# Swapping antibody side chains against a flavin reductase

The target was flavin reductase from Actinoplanes, possibly a single domain of it.

Target sequence: MDGGHRPKRPEWDCAACGRDWPCDPAREELAADTGGGTTLAVLMWTYLEDFALDAGPGPFAGAFDRFIAWTRGGTRGQ

Starting antibody Fv, with heavy (HC) and light (LC) chains each numbered sequentially: VH: QVQLQQPGTDLVKPGASVKLSCKASGYTNDFYFFHWVKQRPGQGLEWIGNIFLLDGEINQNEKFKNKATLTVDKSSSTAYMHLSSLTSEDSAVYYCAILEGLTFYWGQGTTLTVSS VL: DIVMTQSQKFMSTSVGDRVSVTCKASQNVRNVVAWYQQKPGQSPKALIYSASKRHSGVPDRFTGSGSGTDFTLTISDVQSEDLTEYFCEQYLYLPFTFGGGTKLEIK

Folding the sequences together gives this model.
Amino acid sequence: MDGGHRPKRPEWDCAACGRDWPCDPAREELAADTGGGTTLAVLMWTYLEDFALDAGPGPFAGAFDRFIAWTRGGTRGQ
Amino acid sequence: QVQLQQPGTDLVKPGASVKLSCKASGYTNDFYFFHWVKQRPGQGLEWIGNIFLLDGEINQNEKFKNKATLTVDKSSSTAYMHLSSLTSEDSAVYYCAILEGLTFYWGQGTTLTVSS
Amino acid sequence: DIVMTQSQKFMSTSVGDRVSVTCKASQNVRNVVAWYQQKPGQSPKALIYSASKRHSGVPDRFTGSGSGTDFTLTISDVQSEDLTEYFCEQYLYLPFTFGGGTKLEIK
């Protein structure tokens, strides 16, 4: 059974819970797997590029907050 | 057009310290790290460490833990690297670079000469 | 530390040729690899990021490929200004590490 919180492409909903990926469980897994910090930020930039390719032309409002901003644990600008 | 400004040269005596600077401009956001890289004459590149502009978090190559100290001045978008207890092994070109997203932008480098 | 190995320190080529520079990572670095060109006395010039994406202003003759541990920079239709040194870099895991470099020389 697929119990992982992984992106269902090209929609990028979480395959496990149906929320926008990265969902909270996915964020916890990604931080744990990378150790956070610079590695987590770089990894999430690679996912943001994949998301942009799948989404095609159009507004990407909130994409930085969705994929990148949370990697630093900063202000909740969601 | 991200641009990084570094002084071209610095000449110092063994045992002294030096503070190298790197000023950034032309970037599209402030969510980035300043990186420092060492290149000795005729040799390859060594990553020294980075510092995040907004909160000053430092990640440093263990090889340079006791040699280099990184700081940043957020208001001027300027990164600094302090090198202590200089020896001839510290003679090198020191580059700064910005990783914006997945793309590196490099400064022209500062040539540091440690000579008696 | 992840070791980035460029097994060929020197490669001979001619203007108009196709040449491939290789780089092998000691661990999986996904696609988070850059390629740089460096001429004597100059700073590194970014050519490729994310293994295969060209940096702005880089000619089409430079292409990058690979993922995981094996990476290649290919220069088609080599020009005289391309006869210089090339480095790979992994920038996923700390510390970031560079290959030892490959110098392209006139045949």

Every structure and binding outcome described here was predicted computationally rather than measured.

## 1. HC F31R

HC F31 rested against target F64, I68 and R72. Swapping it for arginine badly hurt predicted binding. No reliable complex emerged, probably because a positive charge suited neither the greasy patch nor neighbouring R72.

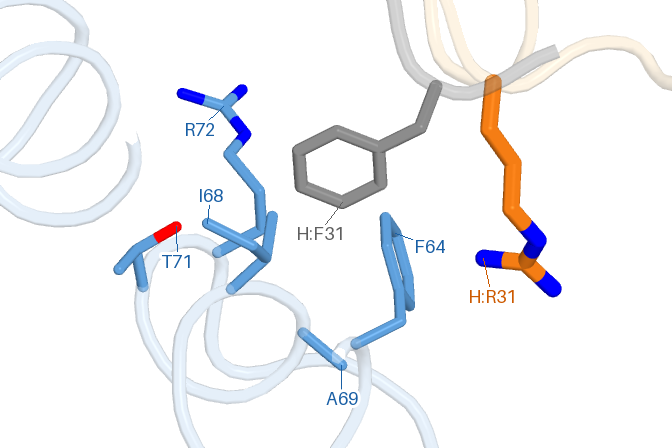
HC F31R overlaid on the parent's pose, with the old side chain gray, the new one orange, and target residues including F64, I68 and R72 blue. Throughout, dashed lines are the polar contacts of just the one model drawn; the discussion ignores those that don't recur across predictions.

## 2. HC D55W, HC G101L, LC L92Q

HC D55 formed a salt bridge with target R72, and HC G101 grazed target W45. LC L92 touched target T39 and V42, with a backbone hydrogen bond to T39. Together, the swaps left the modelled hold far looser. The antibody found no dependable placement, so the cause stayed unclear.

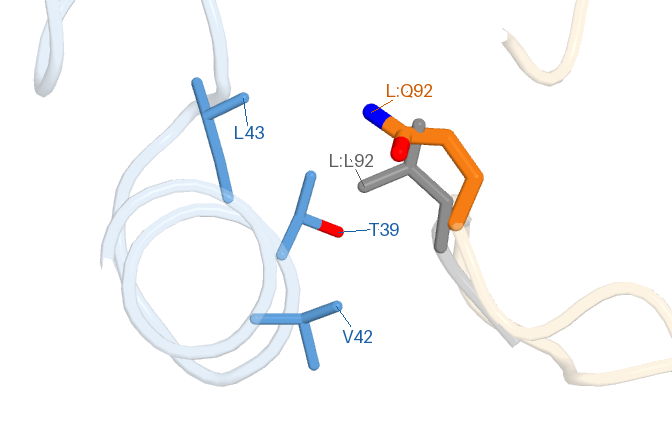
LC L92Q overlaid on the parent's pose beside target T39, V42 and L43.

## 3. LC L92M

This time LC L92, the partner of target T39 and V42, changed alone. The variant was predicted to bind less strongly than the parent sequence. Methionine touched target L43 instead and lost the backbone hydrogen bond, suggesting that leucine's branched shape helped seat the loop.

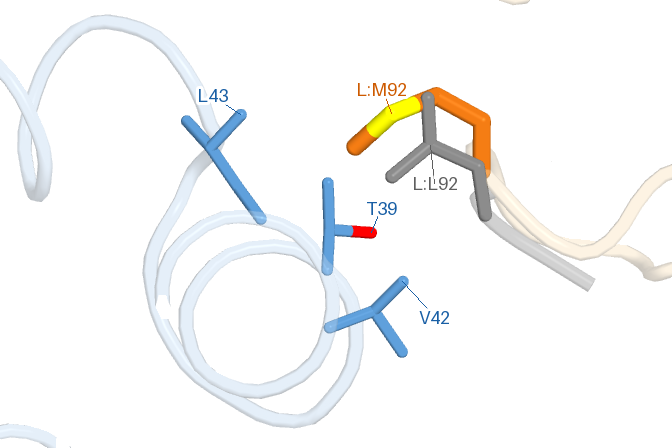
LC L92M with target T39, V42 and L43.

## 4. HC F31M, HC D55I, LC K53Y

HC F31 covered the patch around target F64, while HC D55 and LC K53 paired with target R72 and E49, respectively. In this variant, computed recognition was poorer. Methionine kept the patch, but both salt bridges vanished, and a new one from HC D30 to target R72 apparently could not compensate.

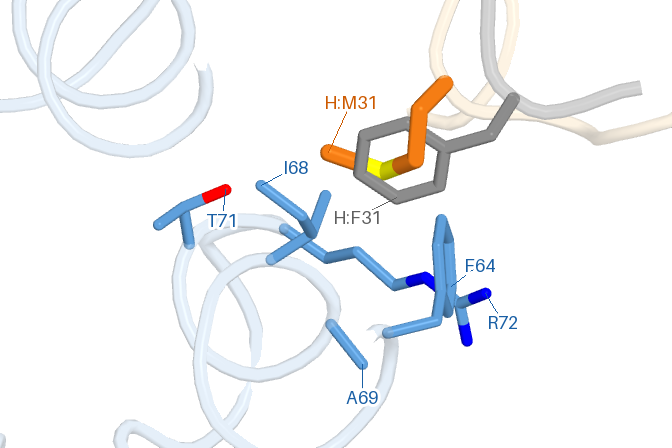
HC F31M beside target F64, I68 and R72.

## 5. HC F52G, HC D55Y, HC N59S

In CDR-H2, HC F52 and D55 engaged target R72, and HC N59 hydrogen-bonded to target T38. With all three swapped, predicted binding was roughly maintained, and the parent sequence was kept. Glycine and serine made no lasting contact, but tyrosine lay against R72, perhaps replacing the lost aromatic ring.

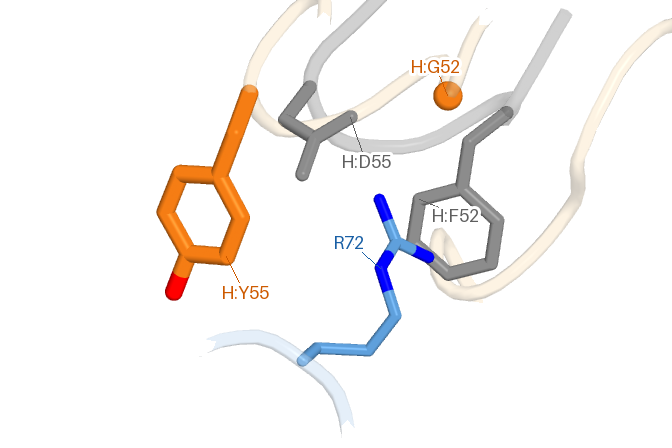
HC D55Y and F52G around target R72.

## 6. HC D55E

This swap lengthened HC D55, a salt-bridge partner of target R72, while keeping its charge. Modelled recognition was poorer than in the parent sequence. Glutamate only brushed R72, HC F33 shifted from target T38 to R72, and HC F31 gained target A69. The bridge probably depended on length as well as charge.

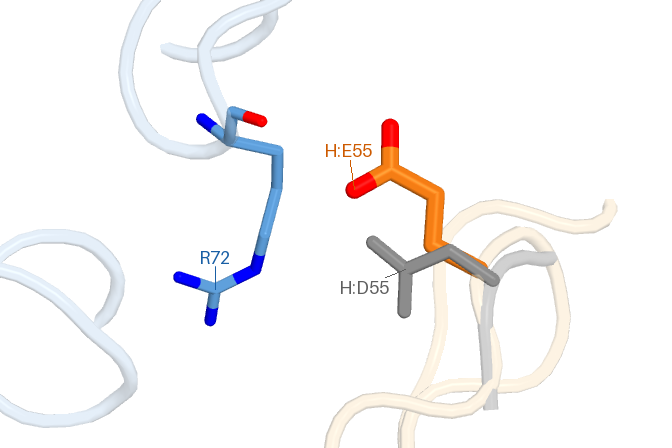
HC D55E next to target R72.

## 7. LC Y91S

LC Y91 made only glancing contact with target V42. Serine was evaluated there and severely hurt predicted binding, leaving no trustworthy complex. So light a contact did not explain the loss, though the ring may have braced the surrounding loops.

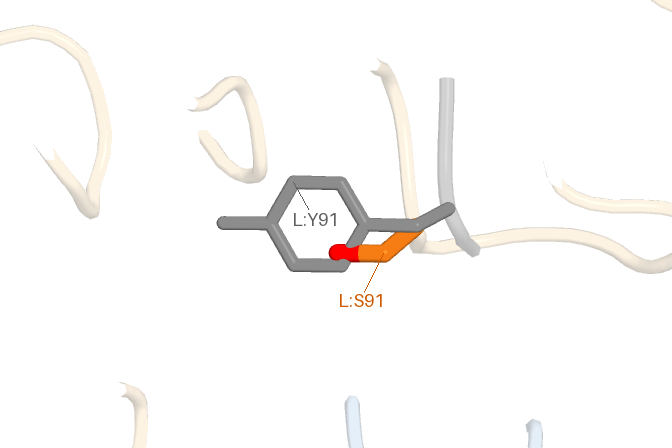
A close view of LC Y91S.

## 8. LC Y93W

LC Y93, in CDR-L3, leaned on target T39. Tryptophan left the predicted hold tighter, and this variant became the parent sequence. The larger ring kept T39 and reached target T34, while LC L92 gained target L43. Broader packing was the likely benefit.

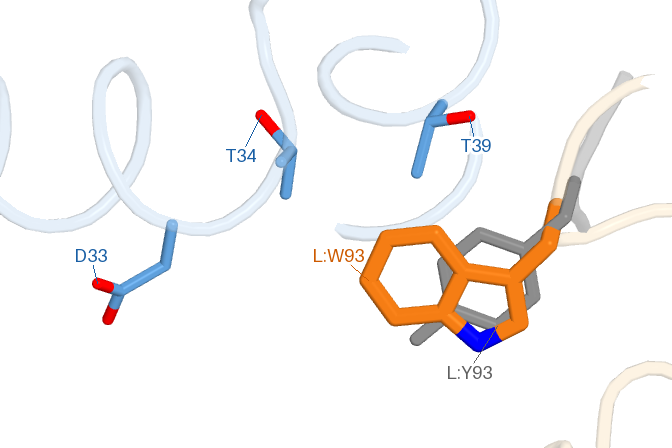
LC Y93W with target D33, T34 and T39.

## 9. HC N50A

HC N50 hydrogen-bonded to target T38. In the model, the alanine variant seemed to bind about as strongly as the parent sequence, and it was not kept. The bond and some light-chain packing disappeared, but HC H35 met T38, HC N59 switched to its backbone, and HC F33 reached target G37, plausibly balancing the losses.

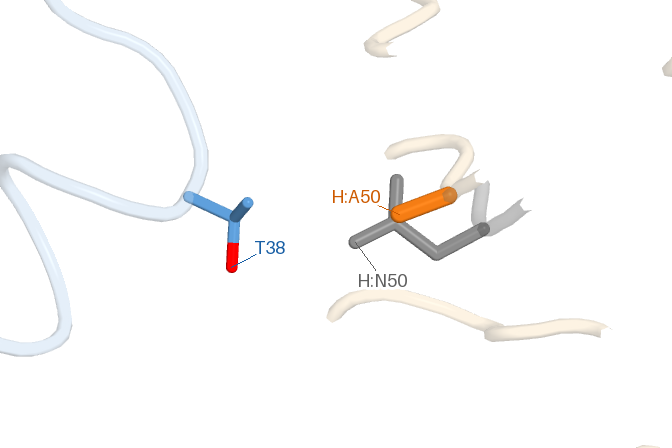
HC N50A beside target T38.

## 10. HC F52L, LC R30H, LC K53R

HC F52 touched target R72, LC R30 touched target L43, and LC K53 paired with target E49. In this variant, predicted recognition was poorer. The new arginine bridged both target E49 and D50, but leucine and histidine made little contact, and contacts around target T38 shifted. Lost packing may have outweighed the added charge pair.

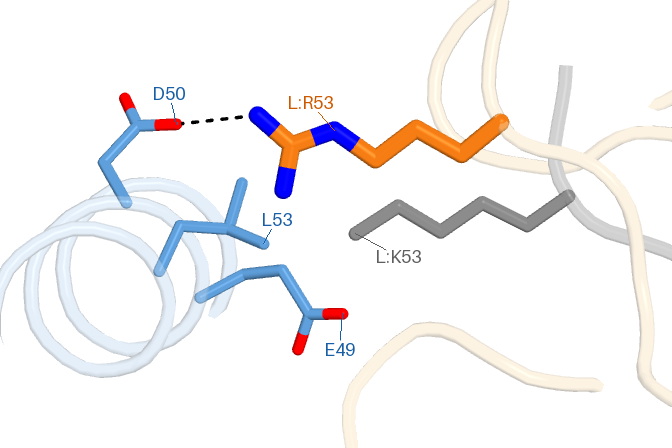
LC K53R with target E49, D50 and L53.

## 11. HC N50K, HC G101R, LC L94Y

HC N50 and LC L94 both met target T38, while HC G101 skimmed target W45. With these swaps applied, computed binding was sharply reduced. No convincing arrangement appeared, possibly because three larger side chains crowded the interface.

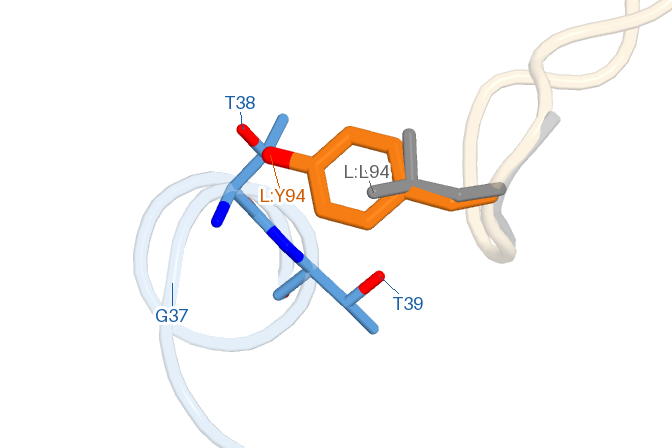
LC L94Y overlaid on the parent's pose near target G37, T38 and T39.

## 12. HC N29L, HC F33Q, LC F96L

HC N29 had no steady partner, HC F33 touched target T38 and A41, and LC F96 also touched T38. Predicted recognition improved over the parent sequence, and all three swaps were carried forward.

Neither leucine engaged the target, but glutamine packed against T38 and hydrogen-bonded to it. HC F52 gained target G37 and T38, and LC Y91 settled onto target V42, although HC N59 lost its hydrogen bond. An amide may have suited threonine's hydroxyl, but no swap could be credited alone.

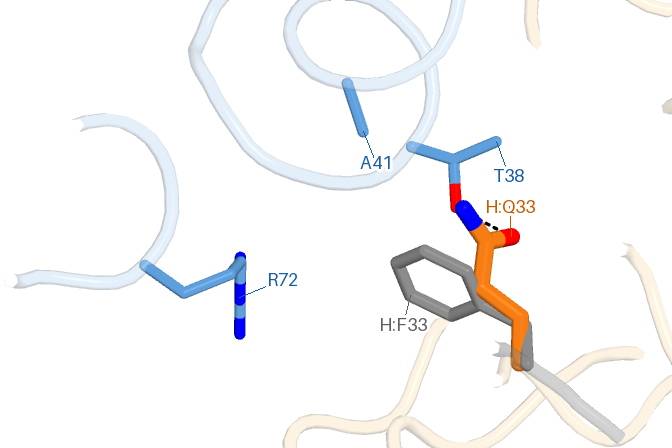
HC F33Q with target T38, A41 and R72.

## 13. HC L54N, HC L99I, LC K53G

HC L54 lay against target R72 and T75, HC L99 grazed target V42, and LC K53 bridged to target E49. The combination greatly hurt modelled binding. Isoleucine still grazed V42, but asparagine scarcely reached R72 and glycine lost E49, making those two swaps the likelier causes.

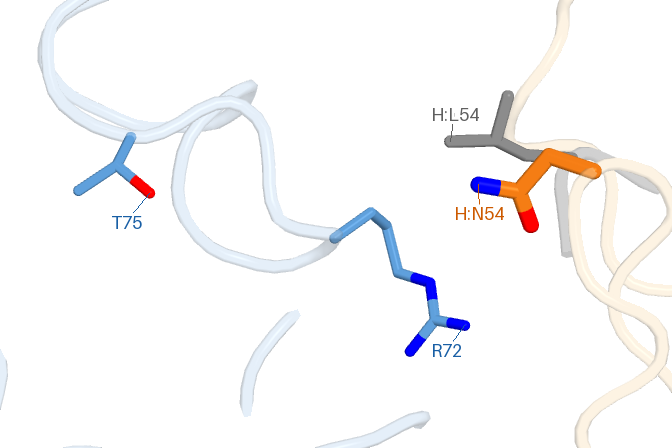
HC L54N beside target R72 and T75.

## 14. HC L29F

HC L29, in CDR-H1, had no lasting target contact. Phenylalanine left the predicted hold about as it was and was not adopted. It found no steady partner either, suggesting that this position lay outside the interface.

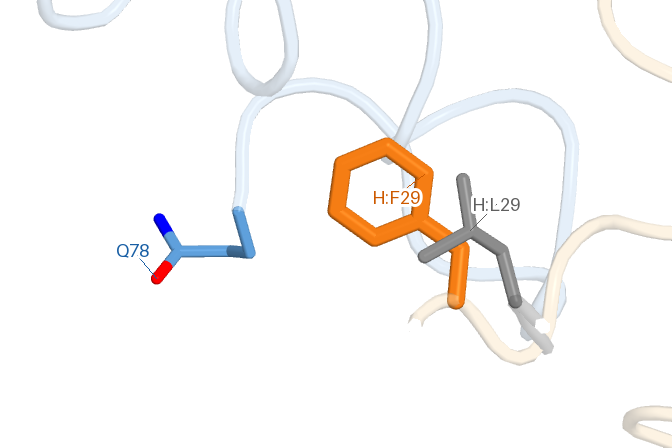
HC L29F with target Q78.

## 15. HC N50H, LC L92N, LC W93T

HC N50 bonded to target T38, LC L92 held target T39, and LC W93 covered target T34 and T39. The variant was predicted to bind far less strongly than the parent sequence. Its placement was uncertain, but trading two adjacent hydrophobic residues for small polar ones probably removed useful packing.

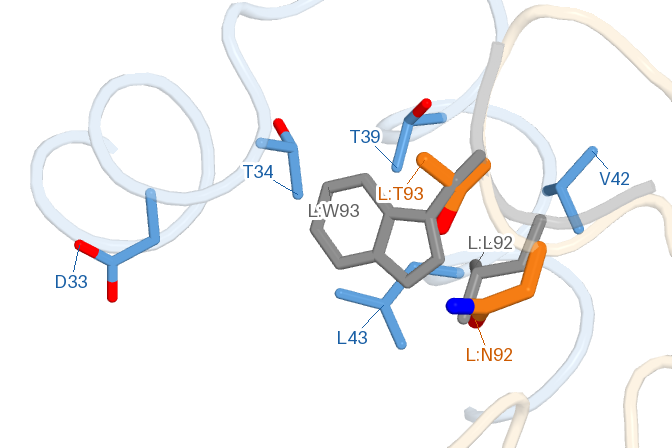
LC L92N and W93T overlaid on the parent's pose near target T34, T39, V42 and L43.

## 16. HC F52Y

HC F52 now spanned target G37, T38 and R72. In the tyrosine variant, computed recognition was poorer. The ring kept only R72, and HC F31 lost target I68. The added hydroxyl may have fitted poorly near G37 and T38.

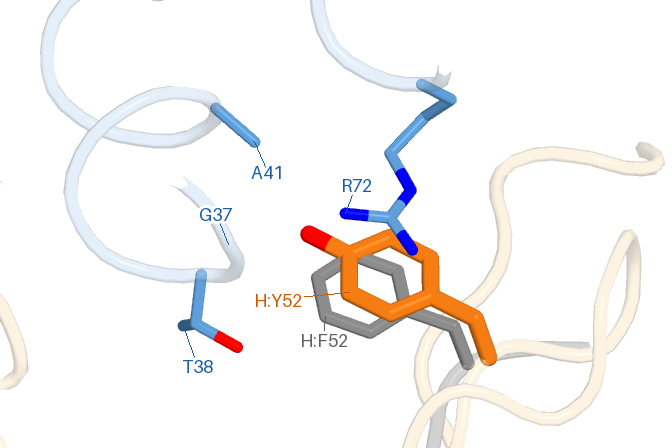
HC F52Y among target G37, T38, A41 and R72.

## 17. HC N50A, HC T103R, LC L96F

HC N50 hydrogen-bonded to target T38, while HC T103 and LC L96 lacked steady target contacts. With these swaps applied, predicted binding was enhanced, and the variant became the parent sequence.

The restored LC F96 packed against T38, alanine just brushed it, and arginine had no steady partner. HC N59 bonded to both the side chain and backbone of T38, and HC F52 reached target A41, while HC Q33 and LC L94 loosened from T38. This repacking may explain the gain, though no swap was isolated, and HC N50A alone had been neutral in an earlier parent.

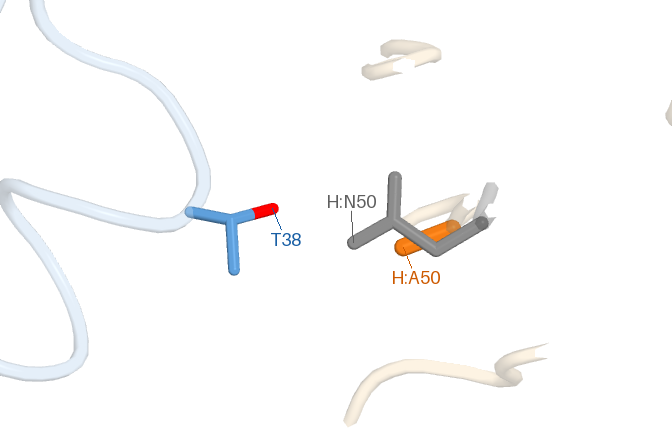
HC N50A next to target T38.

## 18. HC F31Y, HC Q33P, LC F96D

HC F31 touched target F64, A69 and R72, HC Q33 skimmed target T38 and A41, and LC F96 rested on T38. Modelled recognition was far poorer than in the parent sequence, with no reliable complex. A buried aspartate, a loop strained by proline or a hydroxyl in the greasy patch could each have contributed.

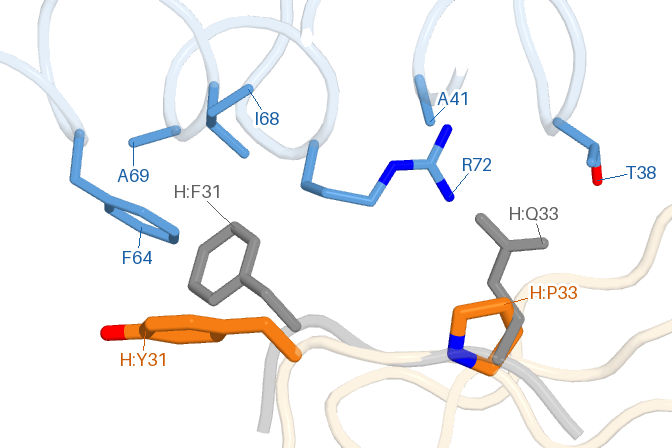
HC F31Y and Q33P overlaid on the parent's pose near target T38, A41, F64 and R72.

## What the predictions favored

Variant 17 was the best overall, with far better predicted binding than the start. It carried HC N29L, F33Q, N50A and T103R, plus LC Y93W.

Final sequence: VH: QVQLQQPGTDLVKPGASVKLSCKASGYTLDFYQFHWVKQRPGQGLEWIGAIFLLDGEINQNEKFKNKATLTVDKSSSTAYMHLSSLTSEDSAVYYCAILEGLRFYWGQGTTLTVSS VL: DIVMTQSQKFMSTSVGDRVSVTCKASQNVRNVVAWYQQKPGQSPKALIYSASKRHSGVPDRFTGSGSGTDFTLTISDVQSEDLTEYFCEQYLWLPFTFGGGTKLEIK

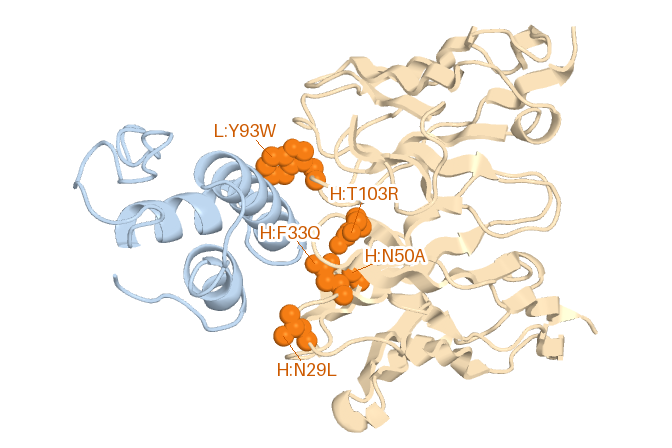
The final complex, with the target pale blue, the antibody pale orange, and side chains differing from the start as orange spheres.

Along the target helix running from T38 to E49, the predictions favored hydrophobic packing: leucine at LC 92, tryptophan at LC 93 and tyrosine at LC 91. LC R30, LC V32 and HC L102 added further packing, though none was tested alone. Target T38 accepted several arrangements, and the best combined the rings of HC F52 and LC F96 with hydrogen bonds from HC N59.

Around target F64 and R72, the favored design used nonpolar HC F31, F52 and L54. Charges were paired too, with acidic HC D55 and E57 facing target R72 and basic LC K53 facing target E49.

The predictions argued against arginine at HC 31, serine at LC 91, and combinations that made LC 92 polar, enlarged HC G101 or removed the charge at LC 53. Even the conservative swaps LC L92M, HC D55E and HC F52Y weakened modelled binding, so this target appeared to want matching shape as well as matching chemistry.